The target is thiosulfate dehydrogenase from Deinococci, or possibly one domain of it. Its binding site combines a helical face, where acidic residues border hydrophobic ones, with loops that expose backbone and nonpolar side chains.

Target sequence: MNRYLSVGIFAAGLGLCAVAAQPQSGGFTAAQATQGQAIYANHCASCHGAKLQGGAGPALSGSTFASTWESGGKTADDLYYIIHTQMPLTAPGSLSEAQYLSVTAYILQQNGYKPGNVALSSKNLKSVKLTKK

Starting minibinder, 93 residues: GLLDEAKRFDRFFRRIRERLKKRAKDKKLLKRVYRGMSRAFQYLQKRFNDFRIEVRKSDGGDPRDKKEPKNIPEIIPRMLRMMARFRKYIDRI

Here is the predicted structure of the unmutated complex.
Amino acid sequence: MNRYLSVGIFAAGLGLCAVAAQPQSGGFTAAQATQGQAIYANHCASCHGAKLQGGAGPALSGSTFASTWESGGKTADDLYYIIHTQMPLTAPGSLSEAQYLSVTAYILQQNGYKPGNVALSSKNLKSVKLTKK
Amino acid sequence: GLLDEAKRFDRFFRRIRERLKKRAKDKKLLKRVYRGMSRAFQYLQKRFNDFRIEVRKSDGGDPRDKKEPKNIPEIIPRMLRMMARFRKYIDRI
């Protein structure tokens, strides 16, 4: 009769912080960016240009976007915060949360950030780093 | 500080408008002045936005969970309205 060797499963207690802000690949969906394009055209382009090239307001692409938003450890949370609370300057905060998230996604896509399967939301804004590399 | 800087820019824009009344039909000059005013406005707007971001980060947390900072000072919307009227005038001449 063969005896079983009992191998105890050792449960390691993990003292991990419950907060795990993980960078998310993509961090917005193509559908959000498409919806954001319409929002941008209707509410943002008159000041920032139809091609994000700037006008009365700063460019939202190129070197101006890079120096303003892609420096200093900023995330989509910082960009969304300013857009959501201050824009459009003629009617700050007048859009819905979903509209502001969608236009933020559009601006990210126009700056070369790739969409993925996870929608941009309050839960992942801080995880979407504004660095191209 | 930042409010004082905004007041100086507001006074500057008013003085430019007054000085340009004598040359109100020089479209090329007015466009050049408008671009200068736009750059100054964008610099001031960036200063306010940077301040708002810093304050929010020092308080911590999601902006939707916190009492929102008040809207930008009345100076910024007033300057925007003045620039919009000035741009419309330039387009008409």

All structures and binding effects described here are computed, not measured.

At the start, the binder's second helix does most of the touching. Its S38 and Q42 hydrogen-bond to the target's loop around G55, N49 and I53 rest on target I82, and R56 and K57 pair with target D77 and D78. Binder F41 and the third helix's L80 meet target L89. Every mutation below is on the binder.

The first variant combines S38N, R56Q and I72A. S38 bonds to the backbone of target G55, R56 pairs with target D77 and leans on Y81, and I72 has no lasting contact. Against the target, this variant is predicted to perform far worse than the start. It has no reliable placement, so the damage cannot be traced to one mutation.

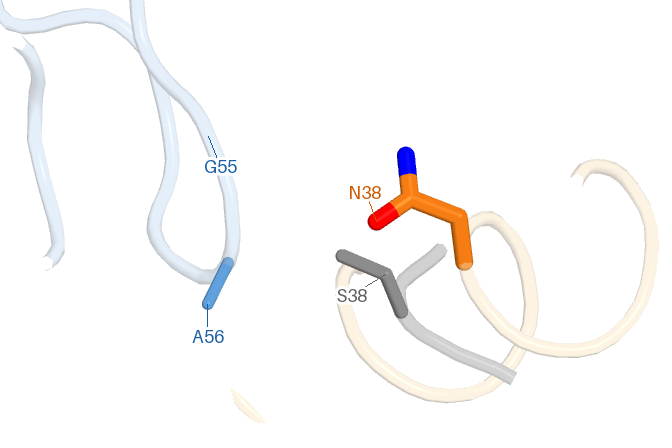
S38N overlaid on the earlier pose near target G55 and A56, with the old side chain gray, the new one orange and target residues blue. These views use one predicted model apiece and draw its polar contacts as dashes; some don't hold up in repeat predictions, and the text doesn't count them.

P69K and N71R change third-helix residues that don't engage the target. For this binder, the pair is predicted to be roughly binding-neutral, and the start remains the running best. Binder R52 gains a hydrogen bond to target T85, but neither new side chain finds a partner, which may be why little changes.

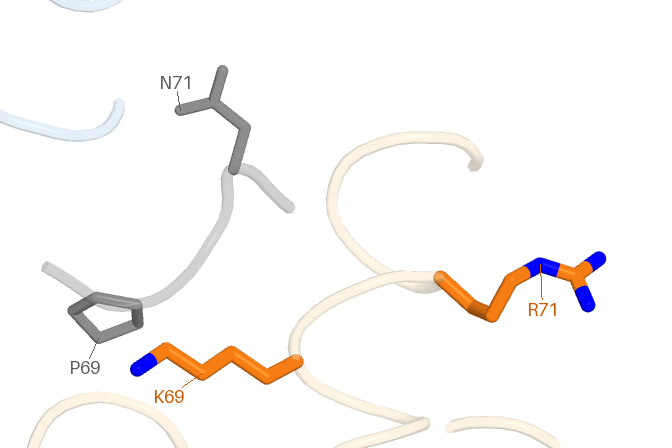
N71R and P69K, with the old binder overlaid on the new pose and no target residue nearby.

N49H alters a residue resting on target I82, while R64M and E68D alter ones with no stable contact. Predicted affinity decreases relative to the running best. H49 still meets I82, but the binder shifts: its I72 reaches target Q86 and its Q42 loses a bond to target A56. The bulkier ring may be a poor fit.

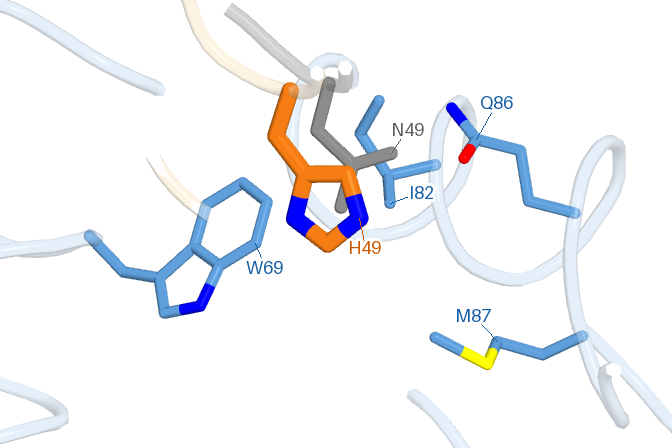
N49H with target W69, I82, Q86 and M87.

Next come I53L and P73R. I53 nestles against target W69, D78 and I82, while P73 has no regular partner. With these mutations, the modelled association seems to improve, and both are carried forward. L53 keeps the same neighbors and R73 gains none, so contacts don't explain it. Leucine may suit a helix better than isoleucine, and removing proline may steady the third helix.

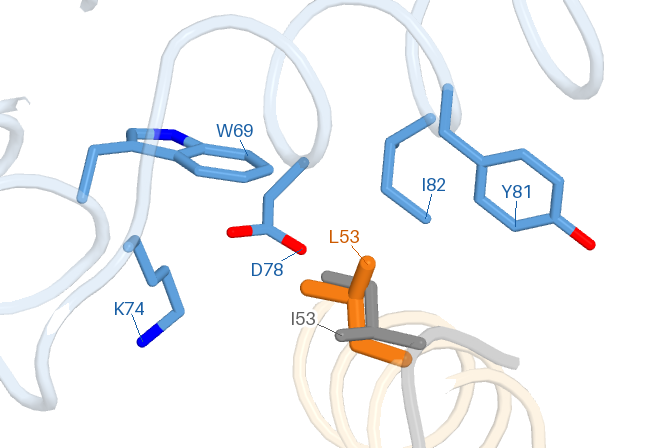
I53L with target W69, K74, D78, Y81 and I82.

S38Q and N49D replace the serine bonded to target G55 and A56 and the asparagine on target I82. Applied to the running best, they are about neutral for predicted binding and are not kept. Q38 bonds only to G55 and D49 stays on I82, so both seem to approximate the old roles.

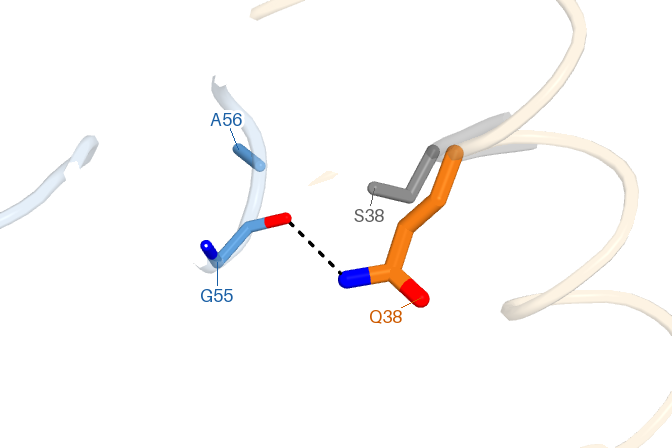
S38Q beside target G55 and A56.

S38Q returns with R52V and A84L. S38 holds the same loop, R52 touches target I82 and hydrogen-bonds to Q86, and A84 has no consistent contact. This variant is predicted to perform better and becomes the running best. V52 settles on target Y81 and I82, L84 grazes target A56, and binder R73 takes over bonding to Q86. A compact nonpolar residue plausibly suits that hydrophobic patch, though the valine's contribution isn't isolated.

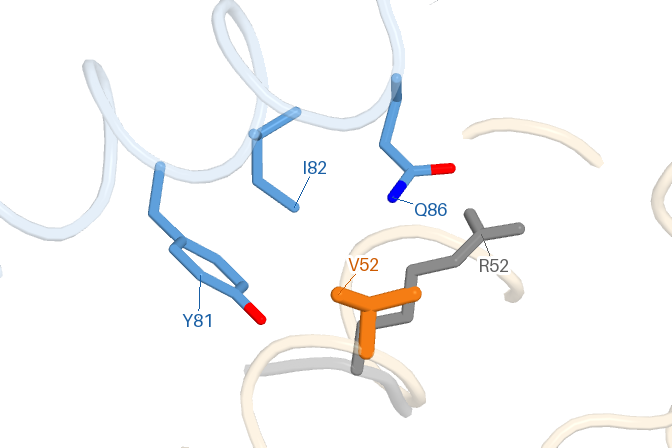
R52V with target Y81, I82 and Q86.

L80V shortens a residue lying on target L89, and R81K changes its unengaged neighbor. The pair is expected to hinder binding. V80 still meets L89, K81 reaches target T90, and binder L53 picks up target W69. These contacts don't account for the decline, although valine may cover L89 less fully.

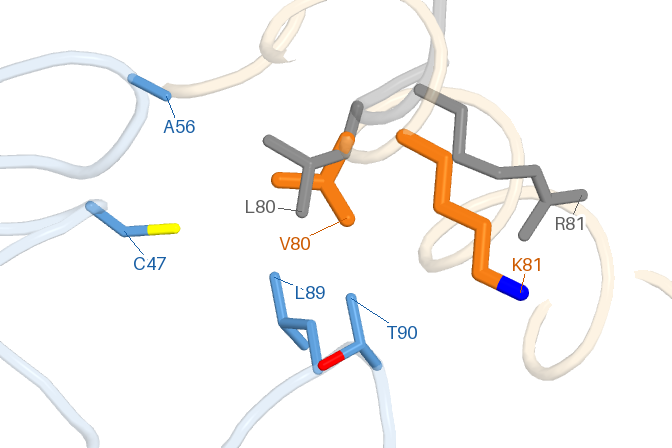
L80V and R81K with target C47, A56, L89 and T90.

R56L and S58Y replace the arginine on target D77 and Y81 and a serine with no lasting contact. Computed affinity drops sharply. No convincing pose emerges, perhaps because leucine cannot form a salt bridge with the aspartate.

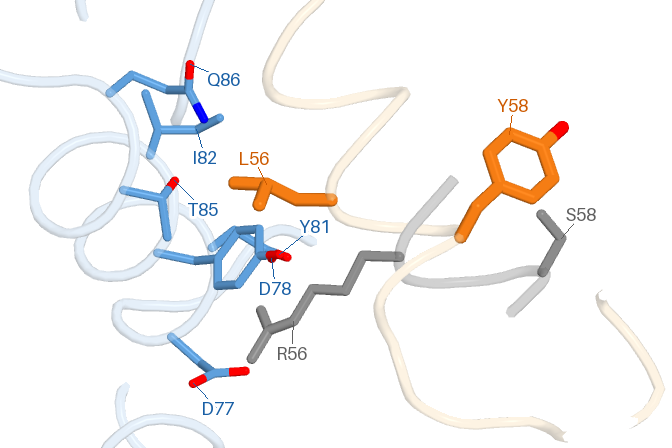
R56L and S58Y overlaid on the earlier pose, near target D77, D78 and Y81.

N49R and R56K alter the contact with target I82 and the pairing with target D77. The modelled association seems to deteriorate. Yet R49 spreads across target T68, W69 and I82, and K56 bridges to both D77 and D78. Extra contacts need not help: a charge may be costly beside hydrophobic residues, or lysine may imitate arginine's flat, hydrogen-bonding tip poorly.

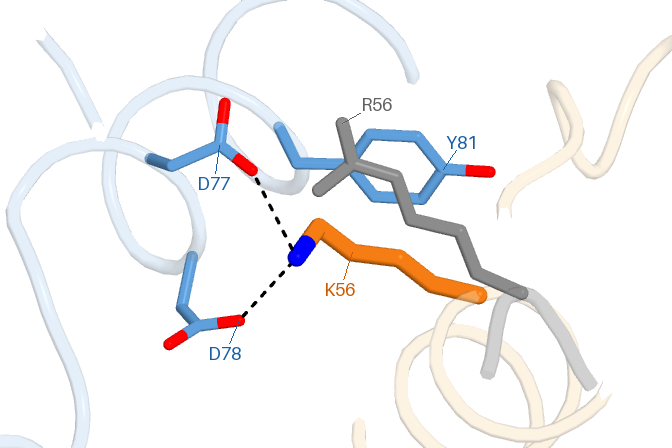
R56K with target D77, D78 and Y81.

Y34K, F41L and R56L arrive together. Y34 brushes target A56, F41 rests on target L89, and R56 holds target D77 and Y81. The combination strongly disfavors predicted binding. The binder's position becomes uncertain, possibly from losing both the salt bridge and aromatic bulk.

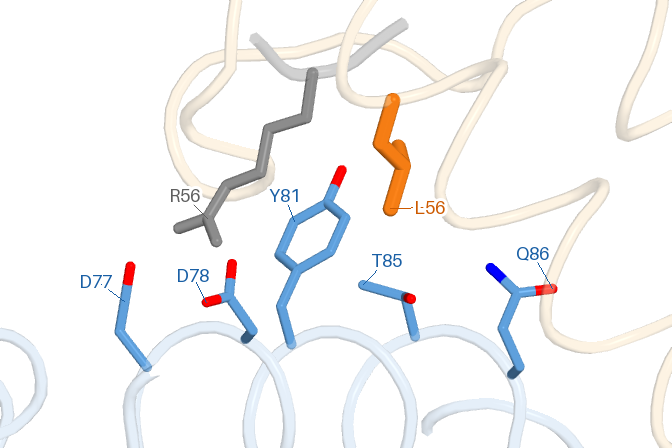
R56L overlaid on the earlier pose, near target D77, D78 and Y81.

R56Q and R73N replace the arginines bonded to target D77 and Q86, respectively. This variant is predicted to perform far worse than the running best. The binder docks differently, with Q56 disengaged and N73 just skimming target P58. Shorter, neutral amides apparently cannot do the arginines' work.

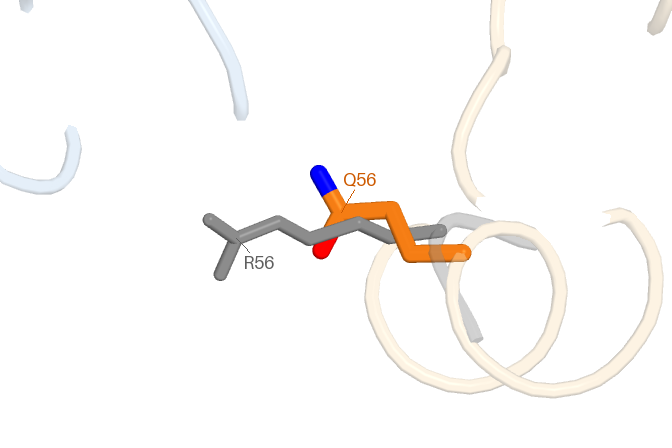
R56Q, with the old binder overlaid on the new pose and no target residue nearby.

Q38F and L53F put rings where glutamine bonds to target G55 and leucine meets target D78 and I82. The pair is expected to hinder binding severely, and no trustworthy pose results. Phenylalanine's side chain cannot supply the hydrogen bond at 38 and may be too large at 53.

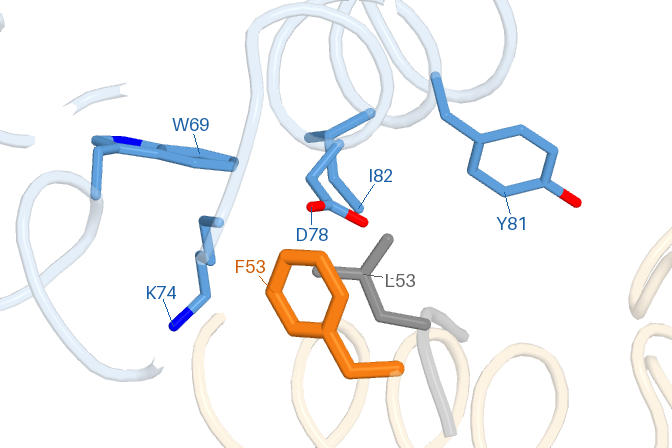
L53F with target W69, K74, D78, Y81 and I82.

S58Y now accompanies P77V. S58 has no regular partner, and P77 only brushes target L89. Predicted affinity increases, making this the running best. V77 sits against L89, while in the binder's loop P63 meets target T85 and R64 bonds to the backbone of target P92. Y58 stays unengaged, so better packing and a more regular helix at 77 are the likelier causes. Tolerance of Y58 here also points to R56L in their earlier pairing.

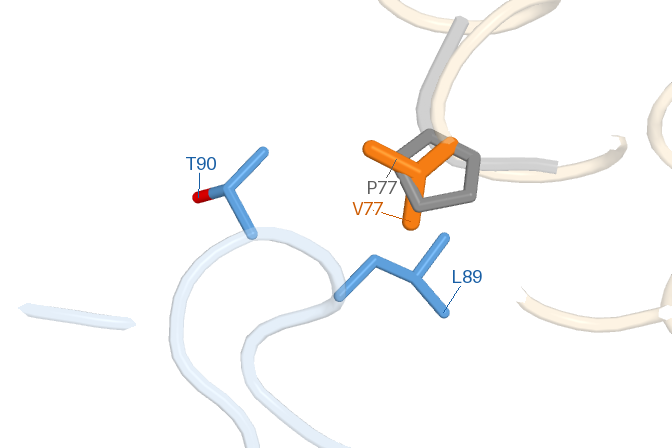
P77V with target L89 and T90.

R56L is next paired with R81K. R56 still holds target D77 and Y81, while R81 has no stable contact. The modelled association seems to deteriorate drastically. Again there is no dependable pose, consistent with R56 acting as an anchor.

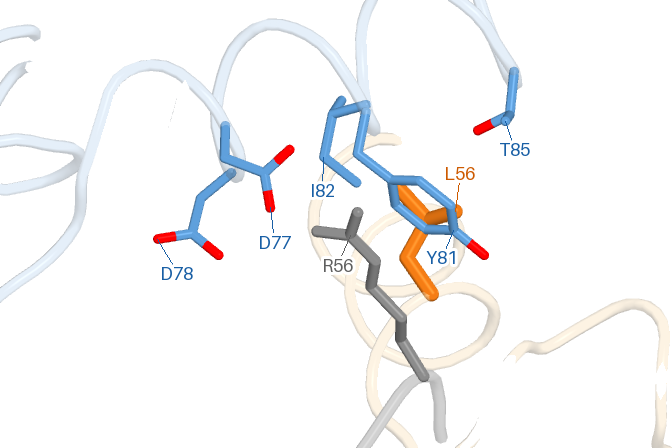
R56L overlaid on the earlier pose, near target D77, D78, Y81, I82 and T85.

K46R, R64A and V77G change residues that graze target T68, bond to target P92 and cover target L89, respectively. Together they strongly disfavor predicted binding. All three positions disengage, the binder shifts, and its Q42 loses bonds to target G55 and A56, although its Q38 gains one to A56. Trimming 64 and 77 probably removes support, and glycine may loosen the helix.

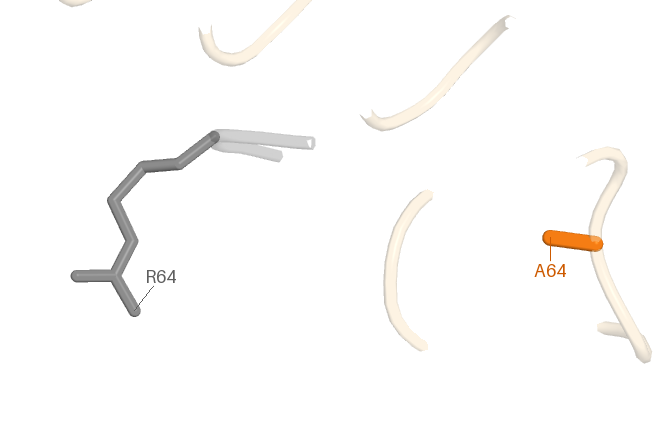
R64A, with the old binder overlaid on the new pose and no target residue nearby.

N49L changes the residue on target I82, and G60P a loop glycine with no steady partner. The variant is predicted to perform far worse. L49 touches target W69 as well as I82, while binder Q45 loses target L89, modest changes for so large a drop. Proline may distort the loop, or leucine may crowd position 49.

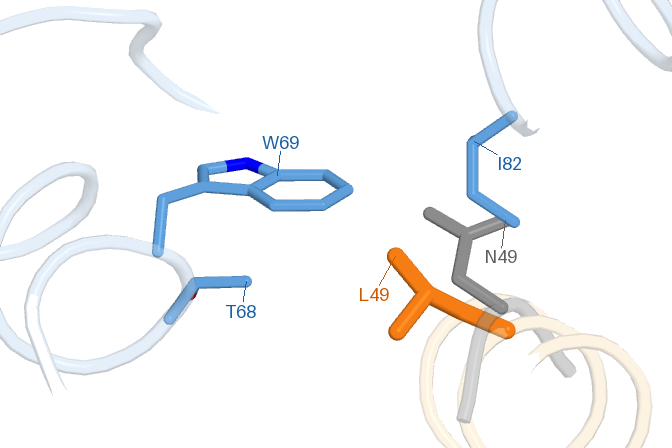
N49L with target T68, W69 and I82.

F41L and F48Y alter the ring on target A56 and L89 and the ring on target Q86. The pair is expected to hinder binding. Y48 adds a hydrogen bond to Q86, but L41 scarcely reaches A56 and leaves L89. Binder Q42 also loses its bond to A56, and binder I76 its contact with L89. Lost packing at 41 likely outweighs the new bond.

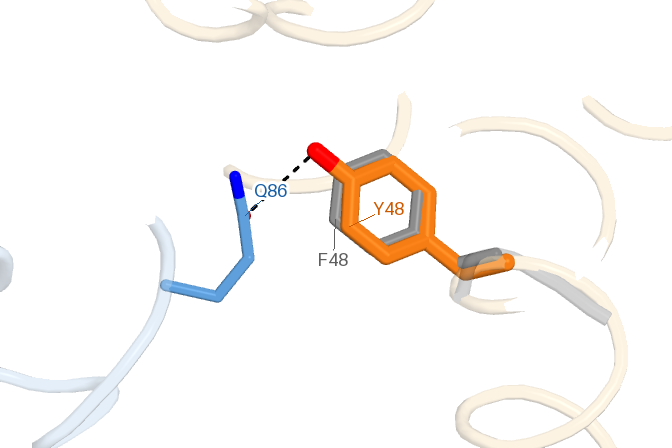
F48Y beside target Q86.

The overall best design carries S38Q, R52V, I53L, S58Y, P73R, P77V and A84L. It is predicted to bind far better than the start, with a confidently modelled interface.

Final sequence: GLLDEAKRFDRFFRRIRERLKKRAKDKKLLKRVYRGMQRAFQYLQKRFNDFVLEVRKYDGGDPRDKKEPKNIREIIVRMLRMMLRFRKYIDRI

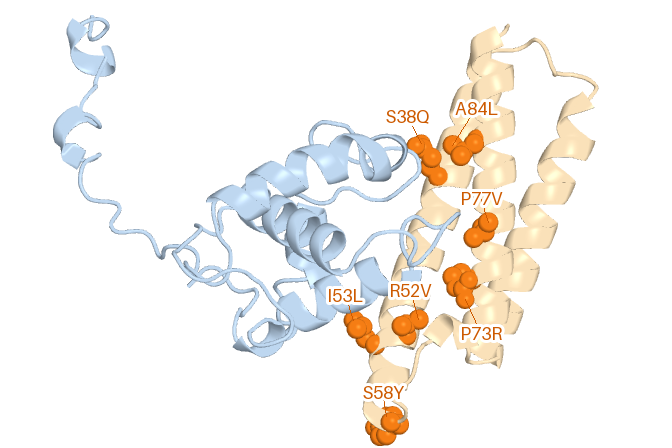
The final complex, with the target pale blue, the binder pale orange and side chains that differ from the start as orange spheres.

For this target, the predictions favor arginine at binder position 56, paired with target D77 and lying on Y81. Every variant replacing it fares worse, though none changes it alone. Beside it, they favor moderate nonpolar side chains, V52 and L53, over target I82, and a small polar residue at 49. Target Q86 is met by binder F48 and a hydrogen bond from R73.

On the target's loops, the favored arrangement has hydrogen-bond donors at binder 38 and 42 facing the G55 to G57 backbone, and binder R64 reaching P92. Binder F41, I76, V77 and L80 form a hydrophobic cluster around target L89. The predictions argue against shrinking that cluster, removing the charge at 56, enlarging 49, or placing aromatic rings at both 38 and 53.